User: The target is a DUF2294 domain-containing protein from Oscillatoriales, or possibly one domain of it.

Target sequence: MATLTIQDALTARIKTLYQQQFNHQIHQIIYHSFGNNLIILIENVTTKPEQLLVQFEVQELTREVRTIFDHLIQPQIKLLIEETISTTIIDFLYDTSIQTGRTGIIAIFEPILKESSNNSENINNASAYF

Starting antibody Fv, with the heavy (HC, or VH) and light (LC, or VL) chains each numbered sequentially: VH: EVQLQQSGAELVKPGASVKLSCTASGFTLTVFFIHWVKQRPEQGLEWIGRILALQDFIKYDPKFQGKATITADTSSNTAYLQLSSLTSEDTAVYYCARIIAKPYWGQGTTLTVSS VL: DIVLTQSQKFMSTSVGDRVSVTCKASQNLDDELAWYQQKPGQSPKALIYSAKFRYSGVPDRFTGSGSGTDFTLTISNVQSEDLAEYFCQQEQSMTTTFGGGTKLEIK

In silico complex, binder last:
């Protein structure tokens, strides 16, 4: 059988979330891991209503709209990451550049160290998940 | 640890109204959609609507517009489903659910509408 | 509105068999479909998300497949505890919908 990665599962769930919440397709999500940290870059997050607001140069309204959208979606993305990786996030940094259409996430995880495996494995590296 | 605890069974008369509750524990409902779903015997699951309490962001299936009123009280971490002008067609089990990530469903509330 | 059709309302099988439950969507969902199991007297339990990914704790014998409009839940090596009703649920829109359900009986 084909092996599905945690990255594949998380990508599918984030794409579904954007489709549900904003009727908006996400095509590219980039992952980079090191230590207990995961960096996620979500490309092309600017929705069609937001693109229109940028065109009309109504910067303060555009910023307020994105702030509301991120407030809605951020806790849901955090839950998706925790469930998909099966690990608790202890710190979660999230911000969006509306002009470049990119959301950046830094997720910091609890170390996955069990008593029997903690002394024999280097599992504090988030690359073990991706 | 995440739980949705629903109110107990109701026996009500046609024409009355009823308010069902769904209390969240293990998470704050304010920033998550809470869904309401109806299930009648030999029927499938019918989506009623959902609420996001943070923005009073409520949506109903058109079939339940005017029948159902979804509200929430963030101070008690509780969502509500009110059903009005009850008929025998409203006799069902009603579930609340948080569907994002790992879905959590309440235990269901049985509503019986009988003279 | 998205309509989900499960054409078989009842299926009968035996322990050890392989059975497939189908779901057809009225529009392209890409992979945005979930599968649920409901045992008698219980709340629905999620099995599959995004067409093919198992939730944690779901046995490997449950496999989701398909995309677009045609989706399948396959249960390999059916067990007696798999006696349940199975529903598909679309994940694409905020006004979610469920299939009509397929009741699986174990002989």
């Amino acid at each position: 059988m084909a092996t599905l990665t945690i990255q594949d599962a998380l990508t599918a769930r984030i794409k579904t979330l954007y489709q549900q919440q904003f009727n908006h397709q996400i095509h590219q999500i980039i992952y980079h891991s090191f230590g207990n940290n995961l960096i996620i870059l979500i490309e092309n997050v600017t929705t069609k209503p937001e693109q229109l607001l940028v065109q009309f140069e109504v910067q303060e309204l555009t910023r307020e709209v994105r702030t509301i959208f991120d407030h809605l979606i951020q806790p849901q993305i955090k839950l998706l990451i925790e469930e998909t990786i099966s690990t608790t996030i202890i710190d979660f940094l999230y911000d969006t550049s509306i002009q470049t259409g990119r959301t950046g996430i830094i997720a910091i995880f609890e170390p996955i160290l069990k008593e029997s495996s903690n002394n024999s494995e280097n599992i504090n590296n988030a690359s073990a998940y991706f | 640890e995440v739980q949705l605890q629903q109110s107990g069974a109701e026996l009500v008369k046609p024409g009355a109204s009823v308010k069902l509750s769904c209390t969240a524990s293990g998470f704050t409902l304010t920033v998550f959609f809470i869904h309401w779903v109806k299930q009648r015997p030999e029927q499938g699951l019918e989506w009623i609507g959902r609420i996001l309490a943070l923005q009073d962001f409520i949506k109903y299936d058109p079939k339940f517009q005017g029948k159902a009123t979804i509200t929430a009280d963030t101070s008690s971490n509780t969502a509500y489903l009110q059903l009005s002008s009850l008929t025998s067609e409203d006799t069902a089990v009603y579930y609340c659910a948080r569907i994002i990530a790992k879905p959590y469903w309440g235990q269901g509330t049985t509503l019986t509408v009988s003279s | 509105d998205i309509v989900l059709t499960q054409s078989q309302k009842f299926m009968s099988t035996s322990v050890g068999d392989r059975v497939s439950v189908t779901c057809k969507a009225s529009q392209n969902l890409d992979d945005e479909l979930a599968w649920y199991q409901q045992k008698p007297g219980q709340s629905p339990k999620a099995l599959i998300y995004s067409a093919k990914f198992r939730y944690s704790g779901v046995p490997d014998r449950f496999t989701g497949s398909g995309s677009g409009t045609d989706f399948t839940l396959t249960i390999s090596n059916v067990q007696s505890e798999d006696l349940a009703e199975y529903f598909c649920q679309q994940e694409q829109s905020m006004t979610t919908t469920f299939g009509g359900g397929t009741k699986l009986e174990i002989k």

Expert: Every structure here is modeled, so each effect on binding is a prediction, not a measurement.

User: True or false: a candidate with LC D30G and Y49N would outperform the starting sequence in binding.

Expert: False, it is predicted to do far worse. In the parent sequence, LC D30 grazes target Q25, and the framework residue LC Y49 rests against target A9 and R13. Asparagine probably covers less of that helix, but the candidate cannot be placed reliably, so its contacts are unknown.

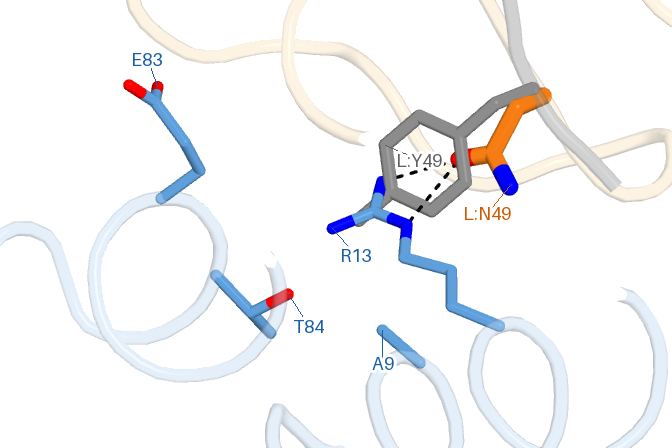
LC Y49N is shown with target A9, R13, E83 and T84, with the old side chain gray, the new one orange and target residues blue. The close-ups each come from a single predicted structure, whose polar contacts are dashed; the description keeps to bonds found in a majority of the models.

User: Do LC F53I and Q92L compromise recognition?

Expert: Yes, predicted recognition suffers badly. LC F53 in CDR-L2 spans target L4, D8 and A9, while LC Q92 in CDR-L3 meets target Q19. Isoleucine may be a poor substitute for the broad ring, though no dependable complex emerges to show it.

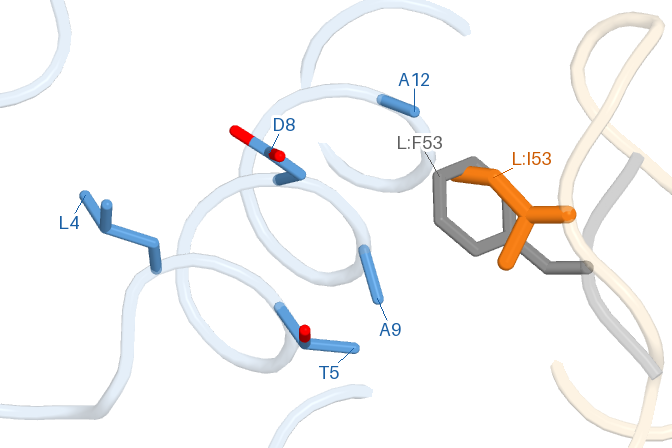
LC F53I is shown with target L4, T5, D8, A9 and A12.

User: Say what HC F33R, HC Q55K and LC K52T do to the interaction.

Expert: They are predicted to loosen it. HC F33 lightly touches target Q21 and L72, HC Q55 brushes target I68, and LC K52 lies against target L4. New positive charges may sit poorly near those hydrophobic residues, but the candidate's placement is uncertain.

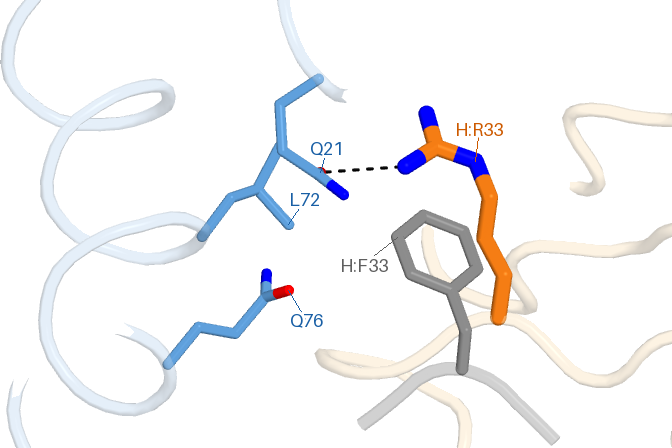
HC F33R is shown with target Q21, L72 and Q76.

User: True or false: HC F32H with LC S50D and M94T would outperform the parent sequence.

Expert: False, it is expected to fall far short. HC F32 in CDR-H1 contacts target P75, Q76 and L79; LC S50 skims target A12, R13 and T16; and LC M94 meets target Q20 and Q21. All become more polar, but without a trustworthy complex the cause stays open.

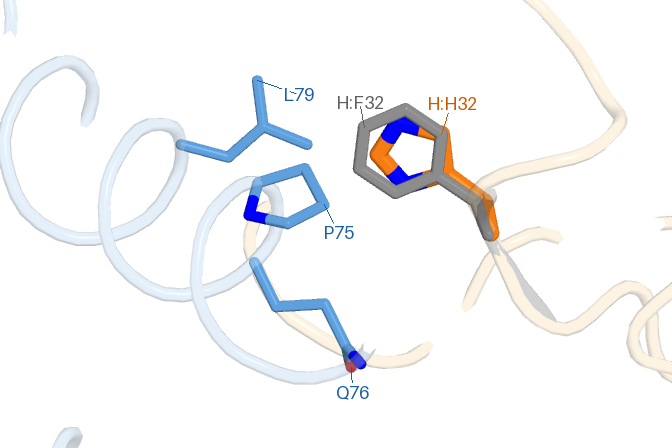
HC F32H, overlaid on the parent's pose, is shown with target P75, Q76 and L79.

User: Do HC F32Y and R98T compromise recognition?

Expert: Yes, severely, according to the prediction. Tyrosine adds a hydroxyl to the ring beside target P75, Q76 and L79, and threonine replaces a CDR-H3 arginine that just reaches target L79. The modeled arrangement is too uncertain to blame either.

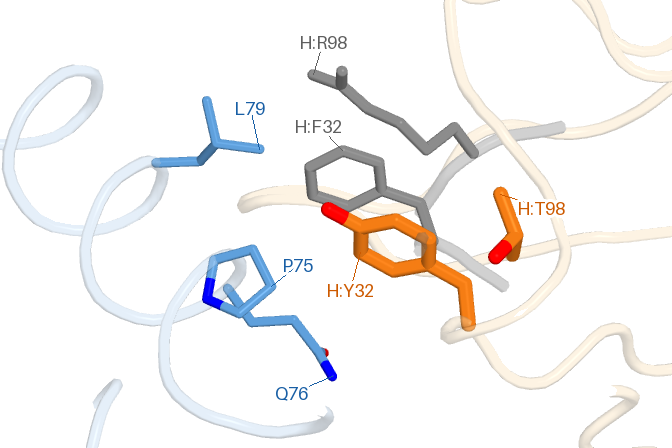
HC F32Y and R98T are shown with target P75, Q76 and L79.

User: Say what HC F32Y does when paired with HC A101K.

Expert: The pair greatly loosens the predicted interaction. HC A101 in CDR-H3 nestles against target L79, L80 and E83 and forms a backbone hydrogen bond to target R13. Lysine may be too long for that spot, although HC F32Y could also be responsible and no reliable pose emerges.

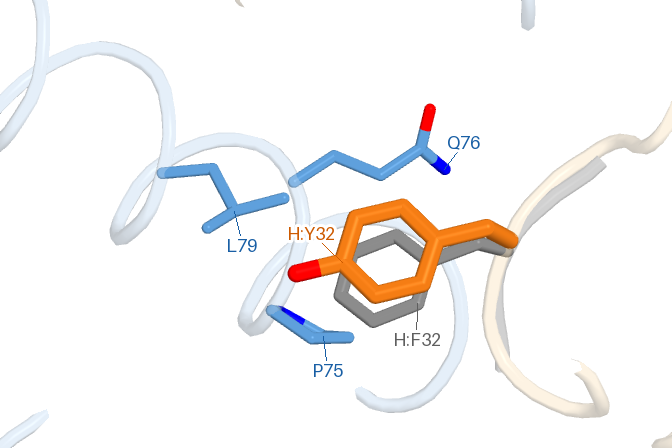
HC F32Y, overlaid on the parent's pose, is shown with target P75, Q76 and L79.

User: True or false: HC V31T, HC F32G and LC Q92F would outperform the parent sequence.

Expert: True, by a wide predicted margin, and this candidate becomes the parent sequence. HC T31 only grazes target P75, where valine sat firmly, and HC G32 gives up the ring's contacts. LC F92 keeps the contact with target Q19.

Elsewhere, LC E32 and S50 gain hydrogen bonds to target T16, and LC F53 reaches target A12. LC E32 leaves target Q19, while LC E91 and M94 lose their hold on target Q20. A smaller CDR-H1 may let the light chain settle differently, but no single mutation can take the credit.

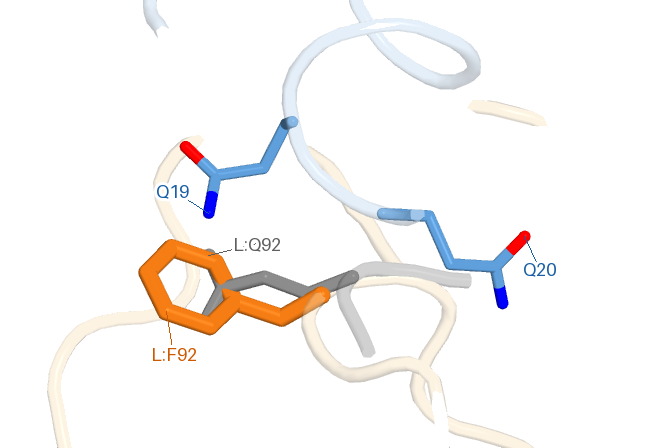
LC Q92F is shown with target Q19 and Q20.

User: Do LC E32F and M94E compromise recognition?

Expert: No, predicted recognition improves, and both join the parent sequence. In CDR-L1, LC F32 trades glutamate's hydrogen bond to target T16 for broader contact with target K15, T16 and Q19, whose side-chain carbons can support a ring. LC E94 exchanges methionine's contact with target Q21 for a backbone-to-backbone hydrogen bond with target Q20, so any benefit there may reflect loop position more than charge.

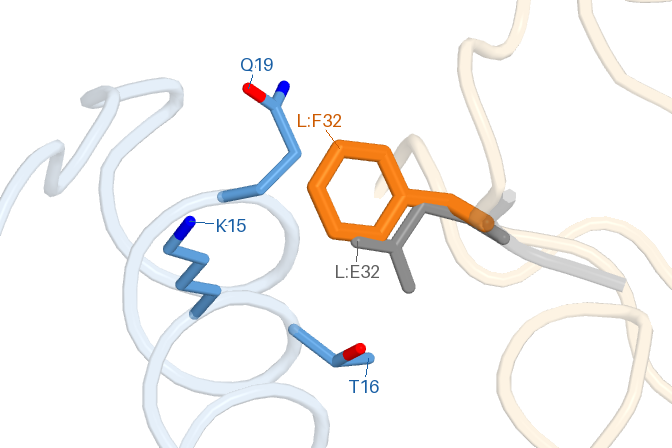
LC E32F is shown with target K15, T16 and Q19.

User: Say what HC R98G and LC F53I do to the interaction.

Expert: They loosen it sharply in the prediction. LC I53 keeps target L4 but loses D8, A9 and A12, suggesting that the flat ring fits this helix better. HC G98 drops a faint contact with target L79. HC I100 also shifts from target Q76 and L80 to L79, and HC F33 leaves target L72.

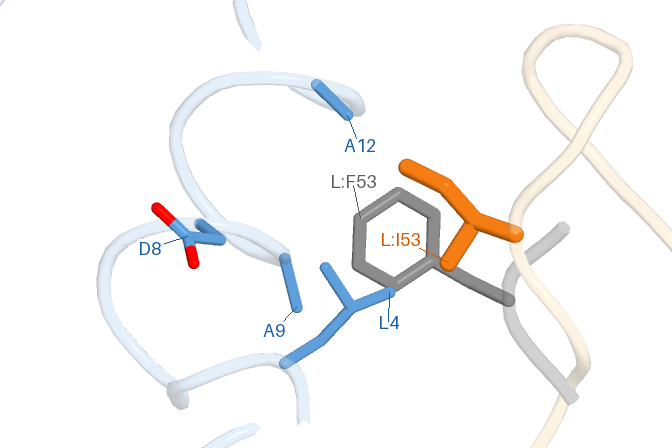
LC F53I is shown with target L4, D8, A9 and A12.

User: True or false: HC T31W and A101N would outperform the parent sequence.

Expert: False, the computed result is far worse. HC W31 presses against target P75 more firmly than threonine. HC N101 still meets target L79 and L80, but loses the E83 contact and the backbone hydrogen bond to R13. A new salt bridge from HC R98 to target E83 does not compensate. As with lysine, the site may lack room for more than alanine.

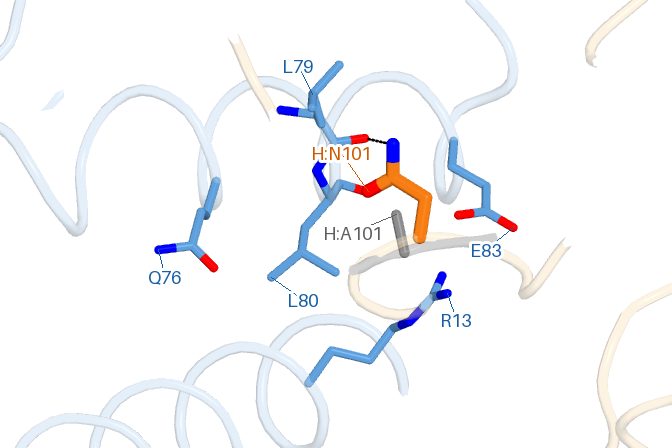
HC A101N is shown with target R13, Q76, L79, L80 and E83.

User: Do LC D30Y and Y49N compromise recognition?

Expert: Yes, the predicted loss is large. The candidate puts a ring near target Q25 and removes the one lying against target R13, and its pose is unresolved. Both glycine and tyrosine at LC 30 fare badly alongside LC Y49N, which casts suspicion on the shared mutation.

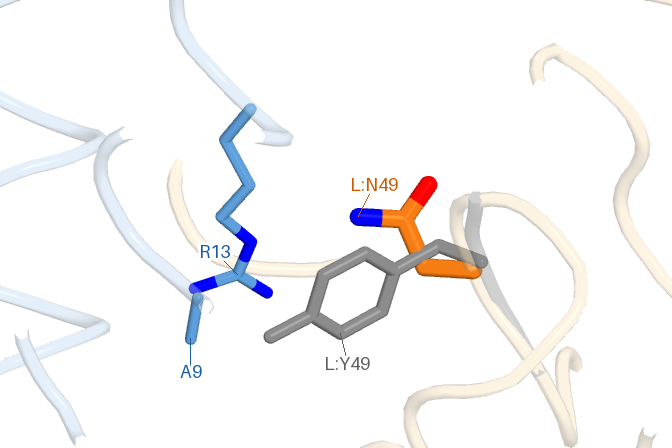
LC Y49N, overlaid on the parent's pose, is shown with target A9 and R13.

User: Say what LC Y49N and E91G do to the interaction.

Expert: They are expected to weaken it greatly. LC N49 scarcely reaches target R13, although LC Y55 now contacts it. LC G91 loses glutamate's contact with target T16 and only skims Q19 and Q20. LC S93 and E94 also lose their backbone hydrogen bonds to target Q20, perhaps because glycine makes CDR-L3 more flexible.

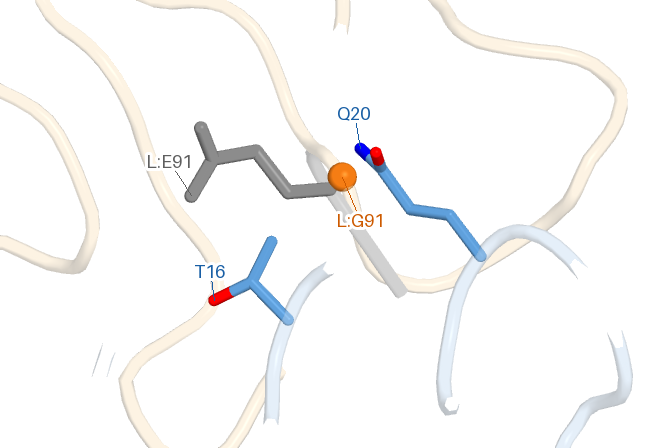
LC E91G is shown with target T16 and Q20.

User: True or false: LC Y49L, S50L and F53W would outperform the parent sequence.

Expert: False, predicted binding is much poorer. LC L49 keeps target R13 and adds A12. LC L50 also meets target A12 but cannot form serine's hydrogen bond to T16, and LC W53 loses target A12 while keeping L4, D8 and A9. The added bulk may displace the heavy chain: HC F33, I100 and K102 lose target L72, L80 and E83, respectively, though HC R98 gains a salt bridge to target E83.

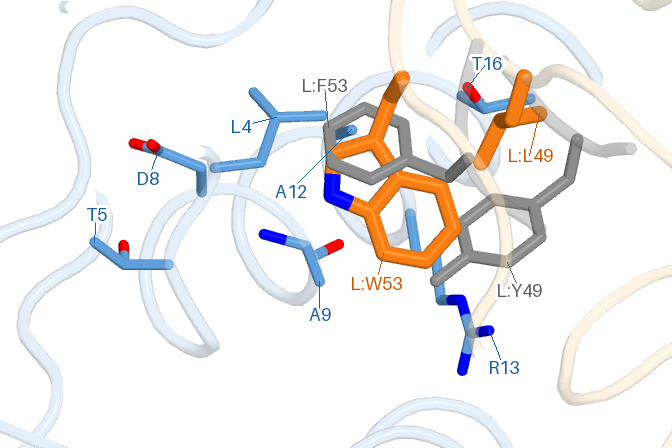
LC F53W and Y49L are shown with target L4, T5, D8, A9, A12, R13 and T16.

User: Do HC T31R, LC Y49S and LC F92W compromise recognition?

Expert: Yes, predicted recognition declines. HC R31 gains a salt bridge to target E82, as does HC R98 to target E83, and LC W92 preserves phenylalanine's contact and backbone hydrogen bond with target Q19. However, LC S49 hardly touches target R13, and LC S93 loses its hydrogen bond to target Q20. These losses may outweigh the exposed charge pairs.

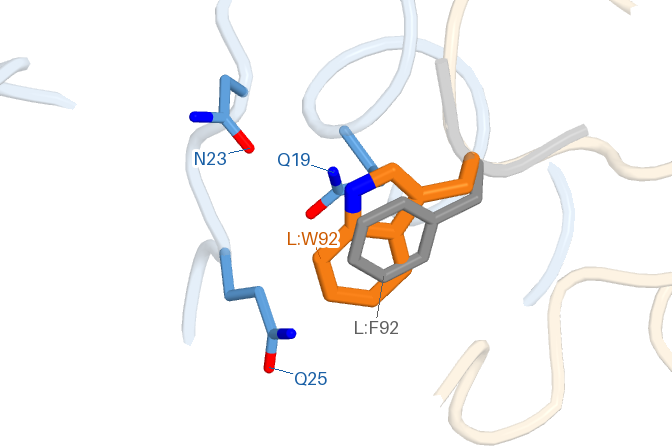
LC F92W is shown with target Q19, N23 and Q25.

User: Say what HC F33T and L52Y do to the interaction.

Expert: Nothing notable; the predicted interaction holds, and the parent sequence stays. HC T33 gives up phenylalanine's contacts with target Q21 and L72. In CDR-H2, HC Y52 keeps leucine's contact with target L72 and hydrogen-bonds to Q21, while HC Q55 also reaches target L72. The neighboring loop seems to make up the loss.

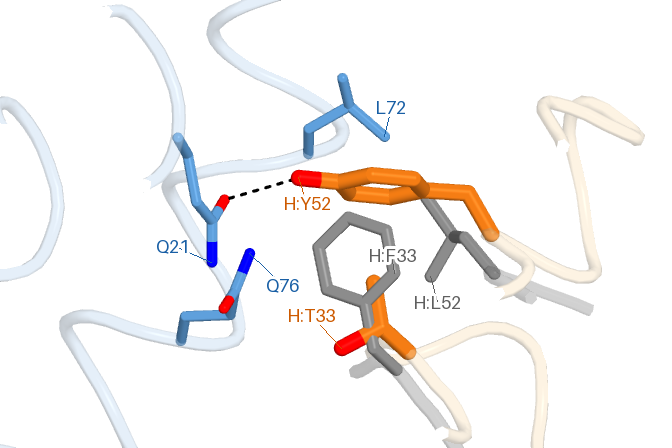
HC L52Y and F33T are shown with target Q21, L72 and Q76.

User: True or false: HC T31L and I100Q would outperform the parent sequence.

Expert: False, it is predicted to underperform. HC L31, like threonine, only brushes target P75, Q76 and L79. HC I100 sits against target Q76 and L80, whereas glutamine loses L80 and just grazes Q76. That lost hydrophobic contact is the likelier cause.

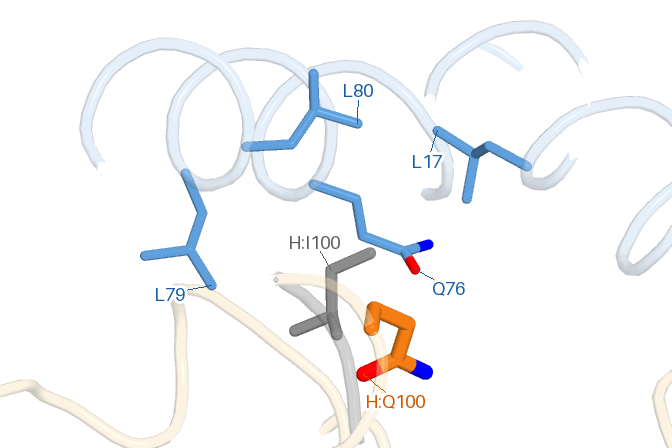
HC I100Q is shown with target L17, Q76, L79 and L80.

User: Which design is best overall, and what does this target want?

Expert: The best carries HC V31T and F32G with LC E32F, Q92F and M94E. It is predicted to bind far better than the start, with a confidently modeled interface.

Final sequence: VH: EVQLQQSGAELVKPGASVKLSCTASGFTLTTGFIHWVKQRPEQGLEWIGRILALQDFIKYDPKFQGKATITADTSSNTAYLQLSSLTSEDTAVYYCARIIAKPYWGQGTTLTVSS VL: DIVLTQSQKFMSTSVGDRVSVTCKASQNLDDFLAWYQQKPGQSPKALIYSAKFRYSGVPDRFTGSGSGTDFTLTISNVQSEDLAEYFCQQEFSETTTFGGGTKLEIK

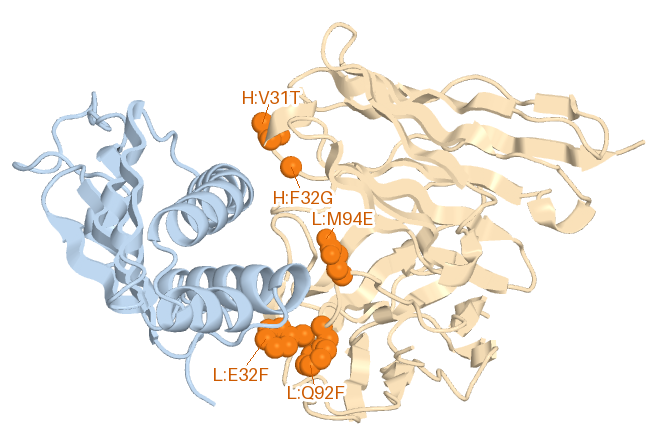
The final complex shows the target in pale blue and the binder in pale orange, with side chains that differ from the start as orange spheres.

The predictions favor light-chain rings along the target's first helix: LC F53 over target L4, D8, A9 and A12, LC Y49 against R13, LC F32 across K15, T16 and Q19, and LC F92 at Q19. They also favor a small hydrogen-bonding residue at LC 50 for target T16, and a CDR-L3 backbone positioned to bond with target Q19 and Q20.

On the heavy chain, they favor hydrophobic HC I100 against target Q76 and L80, and compact HC A101 beside target L79, L80 and E83. HC L54 and F57 cover target H71 and I68. Target L72 accepts either HC F33 with L52 or HC T33 with Y52, and HC 32 needs no ring.

The predictions argue against replacing LC Y49 or F53, enlarging HC A101, making HC I100 polar, or trading these contacts for salt bridges. Every candidate combines mutations, so these preferences for individual positions remain inferences.